Student: The target is a DUF4369 domain-containing protein from Pedobacter.

Target sequence: MLLPRLFILQLTLLPFYAIAQYEVLPFGDVKRTPLTEIKYTDVTGSPYLFDYCVKGNVTLTNGKKYLVDSLKYNVIEDNLVFKSEDGALMHFAEPVKRFELAVKGSNPARFINGLPATKGFSSEAYFQILAEGKVTLLKKIRKEITESKQYGSAVTNKLINTTSSYFALKEEMLVKILPNKKTITALYGINDMQLDNYLKENKIDFKKDDDLYKLFTYLNR

Starting minibinder: EESKVYEFIVETSSGERVRLRATMREAARELARRFGLNEERVLETIRRLYSRGRKEGIALYIAEQ

In silico complex, binder last:
Amino acid sequence: MLLPRLFILQLTLLPFYAIAQYEVLPFGDVKRTPLTEIKYTDVTGSPYLFDYCVKGNVTLTNGKKYLVDSLKYNVIEDNLVFKSEDGALMHFAEPVKRFELAVKGSNPARFINGLPATKGFSSEAYFQILAEGKVTLLKKIRKEITESKQYGSAVTNKLINTTSSYFALKEEMLVKILPNKKTITALYGINDMQLDNYLKENKIDFKKDDDLYKLFTYLNR
Amino acid sequence: EESKVYEFIVETSSGERVRLRATMREAARELARRFGLNEERVLETIRRLYSRGRKEGIALYIAEQ
């Protein structure tokens, strides 16, 4: 009885020695600028959704929530960054499930990951939430670096191009959609006449995200 | 990737700062031990950042409970 307990104590000491194979160094005045910003210094445009820090809310996958004064969303890397007190850009150590970014004069831009994988995007991808419900309307914002050459020049210019695509989450399936009348009647199983009445009465423009929010919120009733 | 050593610069909400040189799992394990985090979740974050950023240095922020 005593011998098995002694073996257990000896085994618990062995992992302690293995942990000592890495270095923990005193933190000095080391520059903490994110390397992705250095990577983009020769490129026109910004990898960030907003090229300035905004206030927002962060929800980690463990459910913990933080109100944060200085956030940026790197769209190319699809990662949220925090700006520290001395101006360094850092990443949250634990995964972020949701974040909301303040938008001057508008509702916050809300983002989530952990959705079912779909063509081109894993469950790690962040989608903007435009409307939640039976059918959740989502938007994927992409930024890509493209190269171009001026006529007669040996210099290659690098540009950041932004594109967006719409997705619907219904019955735990995430599918790319074009937001139009045909697609929406199919998503909700409704007739064209009732939808036409709402569209006319409310002057819905499918090219405006605010109007899509109104429409999907109405239909998700 | 498992044997490769990376530099980690870590700052907490209380102002504590740590610099590590470790493999990805060693760093995740030390941060989990030191700050009461989940090792596999920290490792998930580190792997995501490595795949989408520079592989030579990673800056992490820890919001303490």

All structures and binding outcomes here are computational predictions, and none has been measured.

Is predicted binding gained or reduced with E11V in the binder?

Tutor: Greatly reduced. E11, on the first strand, forms a salt bridge with target R32. With valine, no reliable bound arrangement emerges, perhaps because a short, uncharged side chain cannot pair with arginine. The starting design remains the current lead.

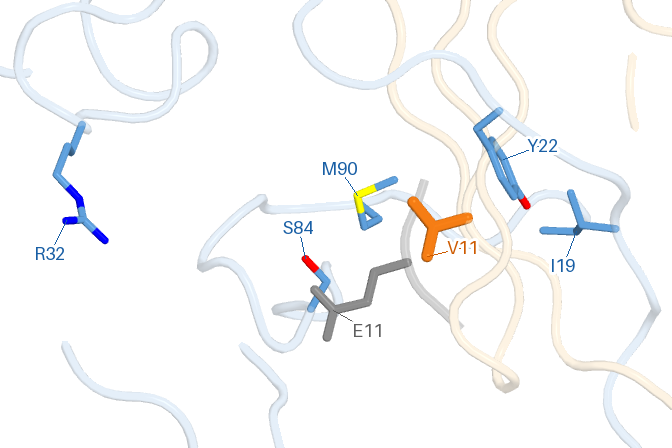
E11V is shown with target I19, Y22, R32, S84 and M90, with the old side chain gray, the new one orange and target residues blue. In every panel, a dashed line is a polar contact in that particular model; the text goes by what most predictions agree on, which may be fewer bonds.

Student: Does N38M improve or worsen modelled binding?

Tutor: Neither; it looks neutral. This loop asparagine only grazes target E94, and methionine finds no lasting contact, so there seems little to lose. N38 stays.

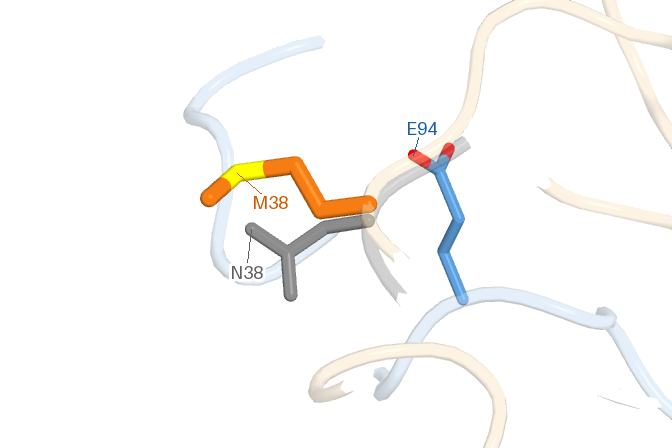
N38M is shown beside target E94.

Student: Say whether A59P raises predicted binding.

Tutor: It doesn't; it lowers it. A59, on the third strand, rests against target M90 and shares a backbone hydrogen bond with target H91. Proline keeps both and adds target L35, so the contacts don't explain the decline. Its ring may strain the strand, and A59 is retained.

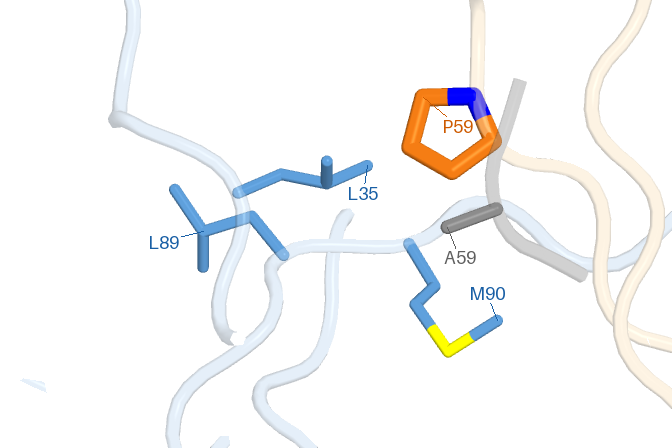
A59P is shown with target L35, L89 and M90.

Student: Is the interaction likely to be reinforced by R52K?

Tutor: Yes, the prediction is a stronger interaction, and this mutant becomes the current lead. On the second helix, lysine keeps arginine's hydrogen bond to the backbone of target E77 but gives up salt bridges with target D78 and E124. Binder R41 gains packing against target N62, while binder R48 and L49 shed some contacts. These changes don't readily explain the gain.

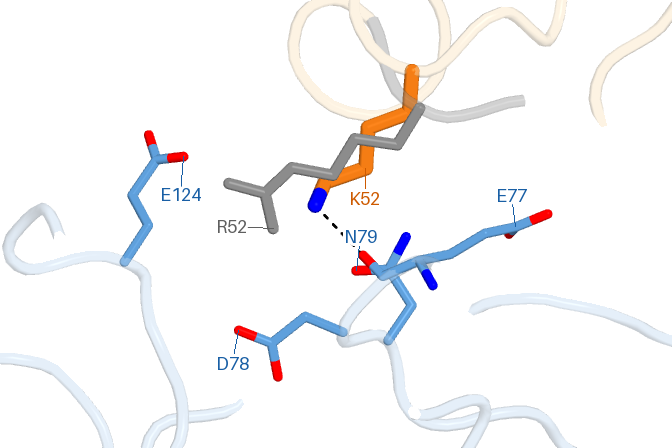
R52K is shown with target E77, D78, N79 and E124.

Student: How does computed binding shift, if at all, with A63E?

Tutor: Sharply downward. A63, in the loop after the third strand, lies against target Y66. Glutamate leaves no convincing complex, possibly because its length and charge fit poorly beside that ring. The edit is dropped.

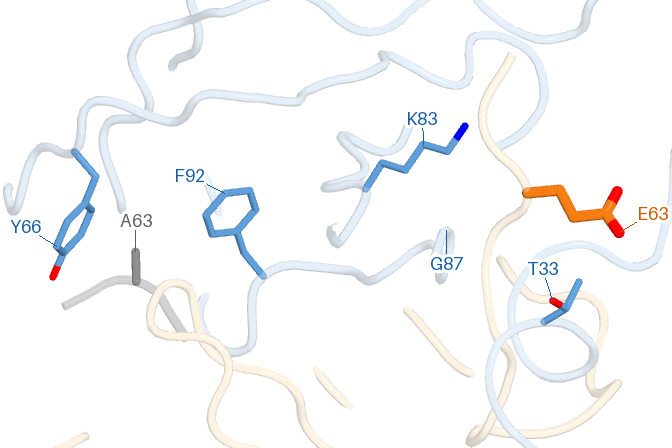
A63E is overlaid on the earlier design's pose, with target T33, Y66, K83, G87 and F92.

Student: Is binding expected to be gained or reduced with Y61F?

Tutor: Reduced, by a lot. Like the tyrosine on this third strand, phenylalanine packs against target F82 and F92 and makes backbone hydrogen bonds with target H91 and A93. Only binder E44's contact with target P95 disappears, which hardly explains such a fall. The hydroxyl may matter in a way the contacts miss, and Y61 stays.

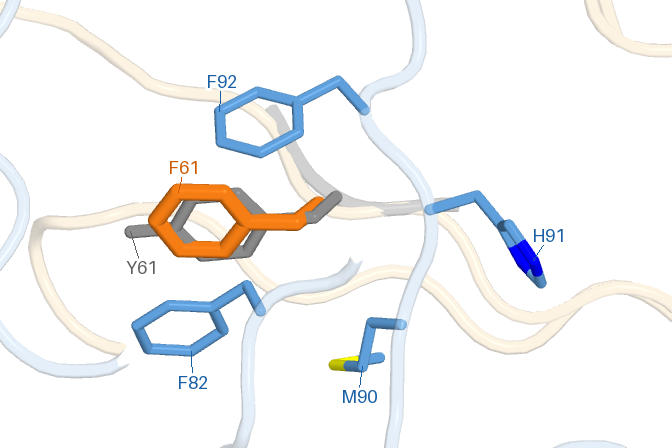
Y61F is shown with target F82, M90, H91 and F92.

Student: Can you tell me whether T45Y improves or worsens predicted binding?

Tutor: It worsens it severely. T45, on the second helix, sits against target A93 and hydrogen-bonds to its backbone. The mutant cannot be placed with confidence, suggesting that tyrosine is too bulky for such a close approach. T45 is kept.

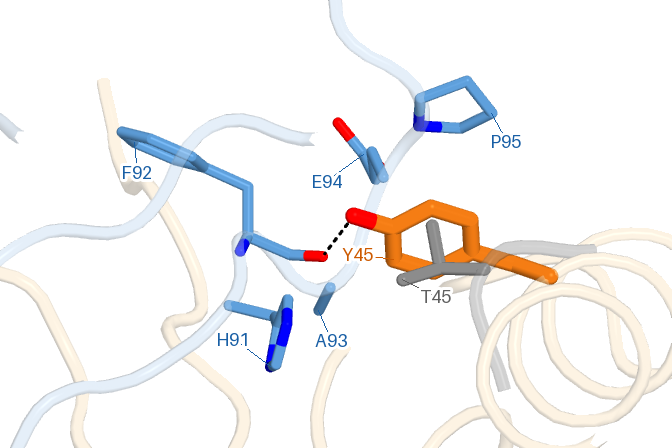
T45Y is shown with target H91, F92, A93, E94 and P95.

Student: Say whether R17F raises modelled binding.

Tutor: It doesn't; it lowers it steeply. In the current lead, R17 on the second strand touches target F27 and forms a salt bridge with target D86. Phenylalanine gives no dependable complex, perhaps because a ring cannot replace that charge pairing. Arginine remains.

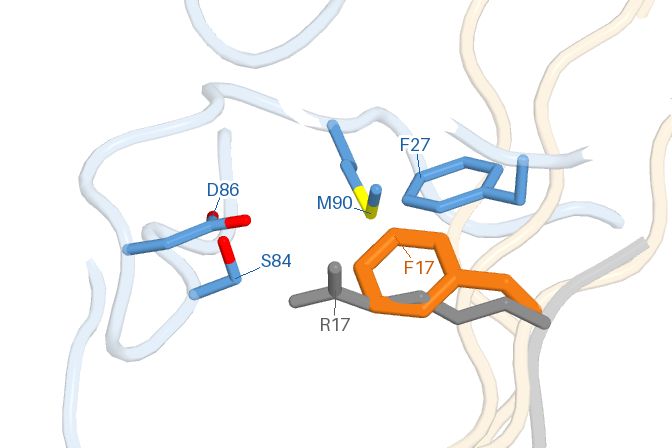
R17F is overlaid on the earlier design's pose, with target F27, S84, D86 and M90.

Student: Is Y61L likely to reinforce the interaction?

Tutor: No, it is predicted to undermine it badly. Tyrosine's packing against target F82 and F92 gives way to an uncertain placement of the binder. Since phenylalanine also fares poorly, hydrophobicity alone seems insufficient here, and Y61 stays.

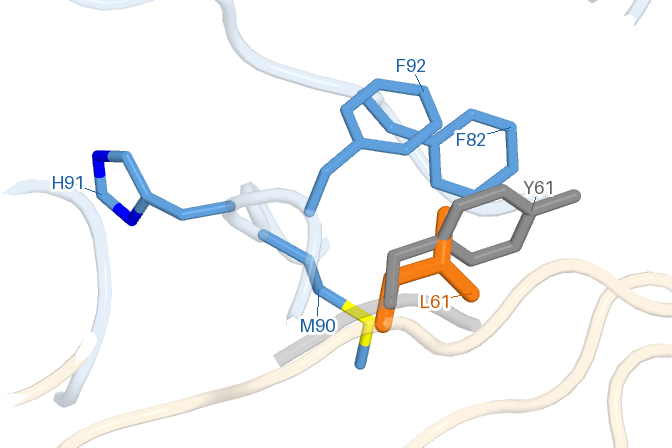
Y61L is overlaid on the earlier design's pose, with target F82, M90, H91 and F92.

Student: Could you tell me how predicted binding shifts with I62M?

Tutor: It shifts far downward, with no reliable complex. I62 only brushes target A93, so direct contacts don't account for this. Branched isoleucine favors strands and may help hold the third strand in shape. It is retained.

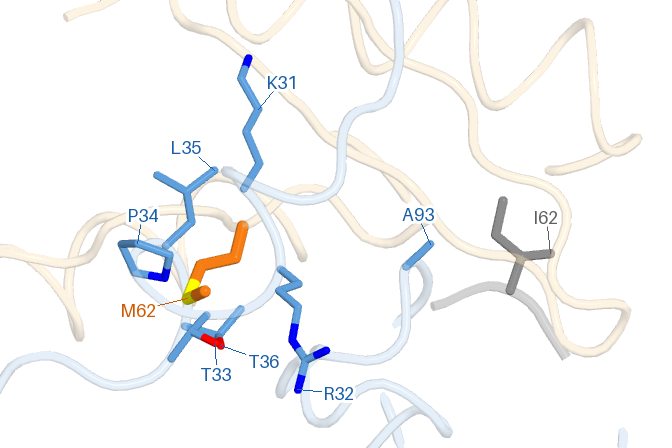
I62M is overlaid on the earlier design's pose, with target K31 through T36 and A93.

Student: Is computed binding gained or reduced with A63P?

Tutor: Gained. Proline keeps alanine's contact with target Y66 and also reaches target F92. Hydrogen bonds appear from binder R17 to target S84 and from binder E64 to target Y66. A compact, nonpolar ring plausibly suits these aromatics better than glutamate does, and it may steady the loop. The current lead now carries R52K+A63P.

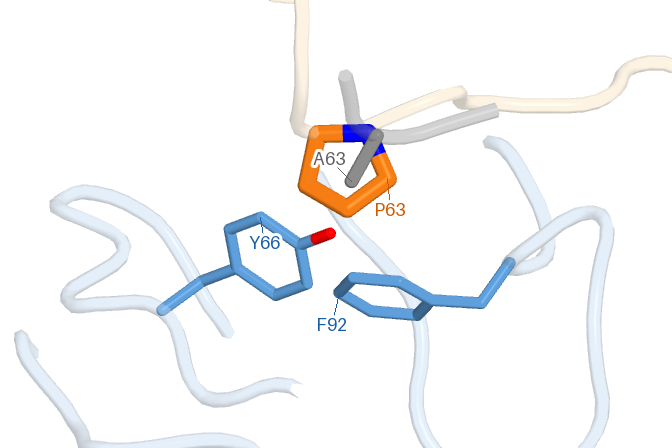
A63P is shown with target Y66 and F92.

Student: Does I9L improve or worsen expected binding?

Tutor: Neither; it comes out about even. On the first strand, isoleucine skims target R32, T33 and M90, whereas leucine settles against target F27 and M90. The closer packing brings no evident benefit, so I9 stays.

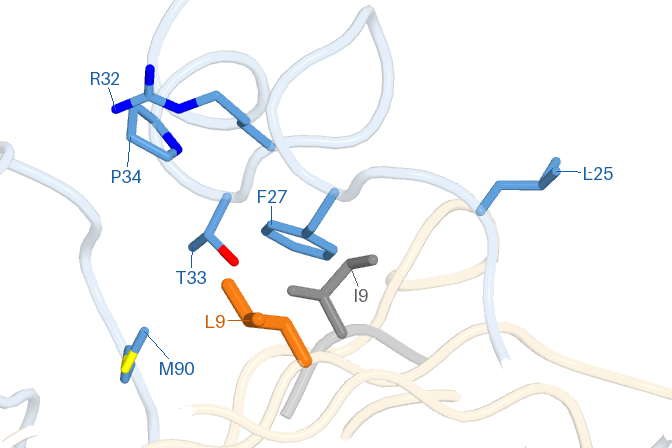
I9L is shown with target L25, F27, R32, T33, P34 and M90.

Student: Say whether L49G raises computed binding.

Tutor: It doesn't; it lowers it. L49, on the second helix, leans on target H91, and glycine loses that contact. Both the missing side chain and glycine's tendency to loosen helices could contribute. Leucine is kept.

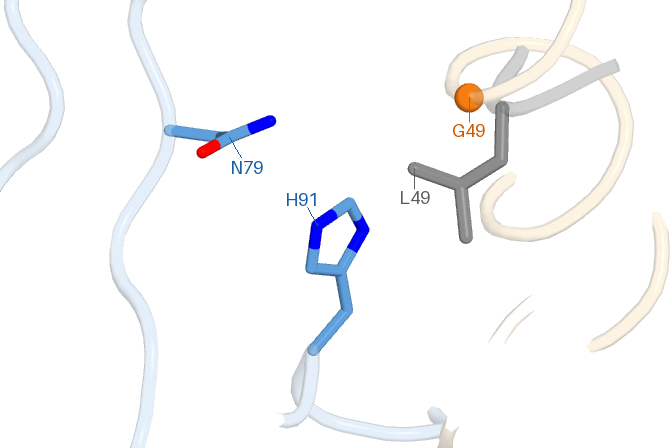
L49G is shown with target N79 and H91.

Student: Is the interaction likely to be reinforced by S51R?

Tutor: No, the prediction leaves it about as is. S51, on the second helix, has no stable target contact, while arginine forms a salt bridge with target E124. The cost of immobilizing a long, hydrated side chain may offset that attraction. The edit isn't carried forward.

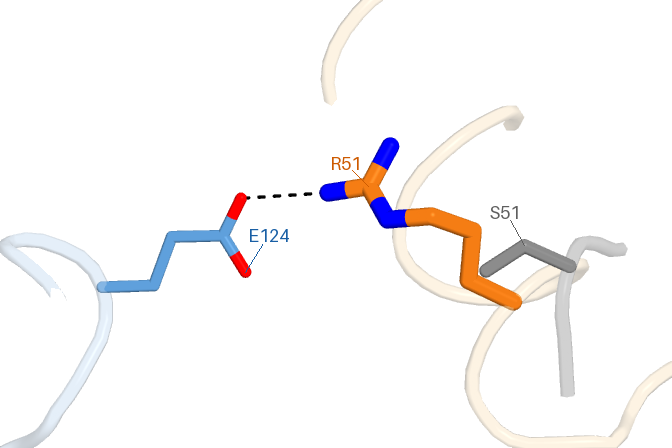
S51R is shown beside target E124.

Student: How does modelled binding shift, if at all, with I9H?

Tutor: It doesn't shift appreciably. Histidine replaces isoleucine's glancing contacts with packing against target R32 and L35. With leucine also neutral, this position appears fairly tolerant. The current lead is unchanged.

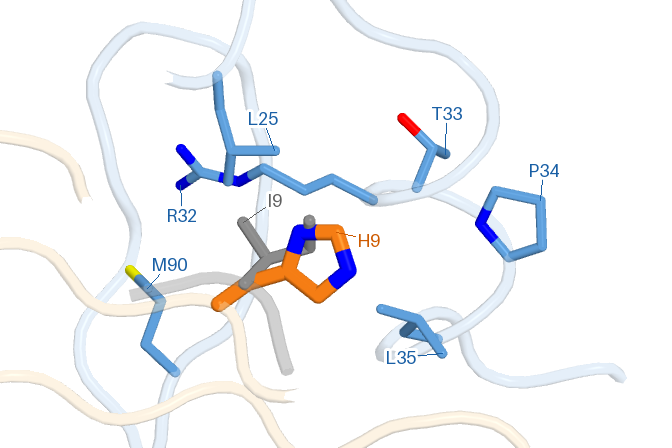
I9H is shown with target L25, R32, T33, P34, L35 and M90.

Student: Is predicted binding gained or reduced with Y6F?

Tutor: Neither; it's essentially unchanged. Neither ring at this first-strand position engages the target consistently, which may be why this hydroxyl is dispensable. Y6 stays.

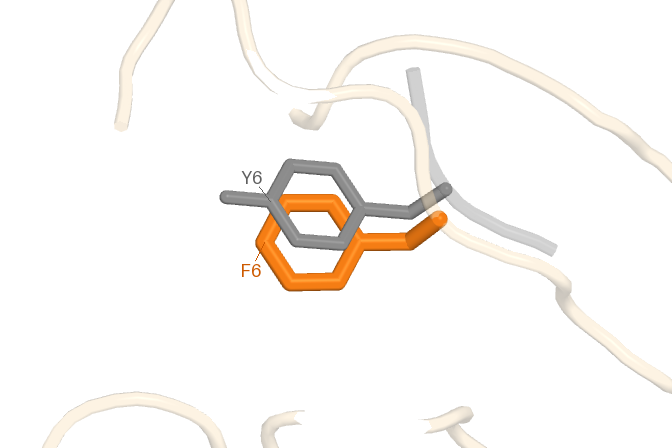
Y6F is shown with no target residue near enough to draw.

Student: Can you tell me whether A22G improves or worsens modelled binding?

Tutor: Neither; it looks neutral. Binder A22, on the second strand, packs against target A20, which glycine scarcely reaches. Binder R54 gains a hydrogen bond to target H91. That may compensate, or the alanine contact may simply matter little. The edit isn't kept.

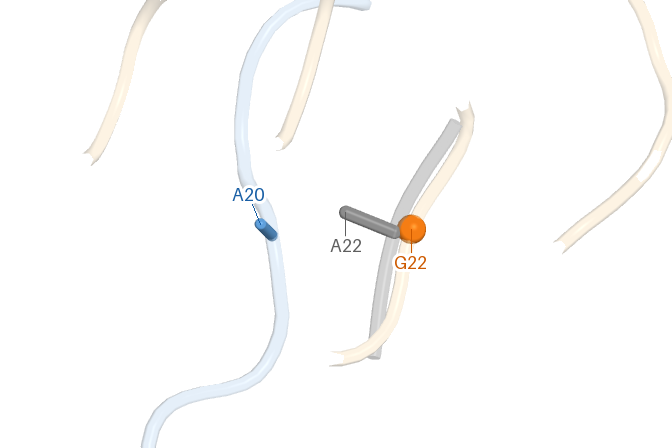
A22G is shown beside target A20.

Student: Which design ranks best overall?

Tutor: The R52K+A63P mutant, which is predicted to bind far better than the start.

Its sequence is: EESKVYEFIVETSSGERVRLRATMREAARELARRFGLNEERVLETIRRLYSKGRKEGIALYIPEQ

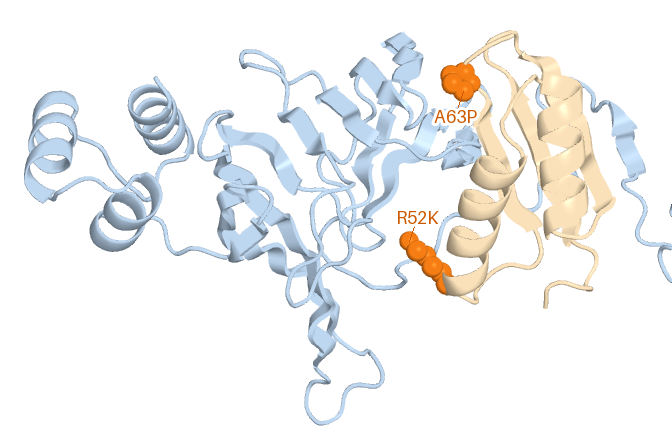
The final complex is shown with the target pale blue, the binder pale orange and side chains that differ from the start as orange spheres.

Student: What does this target want from a binder?

Tutor: The predictions favor backbone pairing supported by closely fitting side chains. The binder's third strand pairs with target H91 and A93, with alanine preferred at 59, tyrosine at 61 against target F82 and F92, and isoleucine at 62. Proline at 63 then meets target Y66 and F92. The second strand pairs with target Q21, E23 and L25, and carries a positive R17 facing target D86.

On the second helix, the favored choices are small, polar T45 by target A93, hydrophobic L49 on target H91, and lysine at 52 by target E77. Glutamate is preferred to valine at binder position 11, although in the final complex it lies against target M90, so its starting salt bridge may not be the whole reason.

The changes to avoid are proline at 59, phenylalanine or leucine at 61, methionine at 62, glutamate at 63, a bulky ring at 45, glycine at 49, and nonpolar replacements like those tried at 11 and 17. Extra contacts from positions 9 and 51 bring no predicted gain.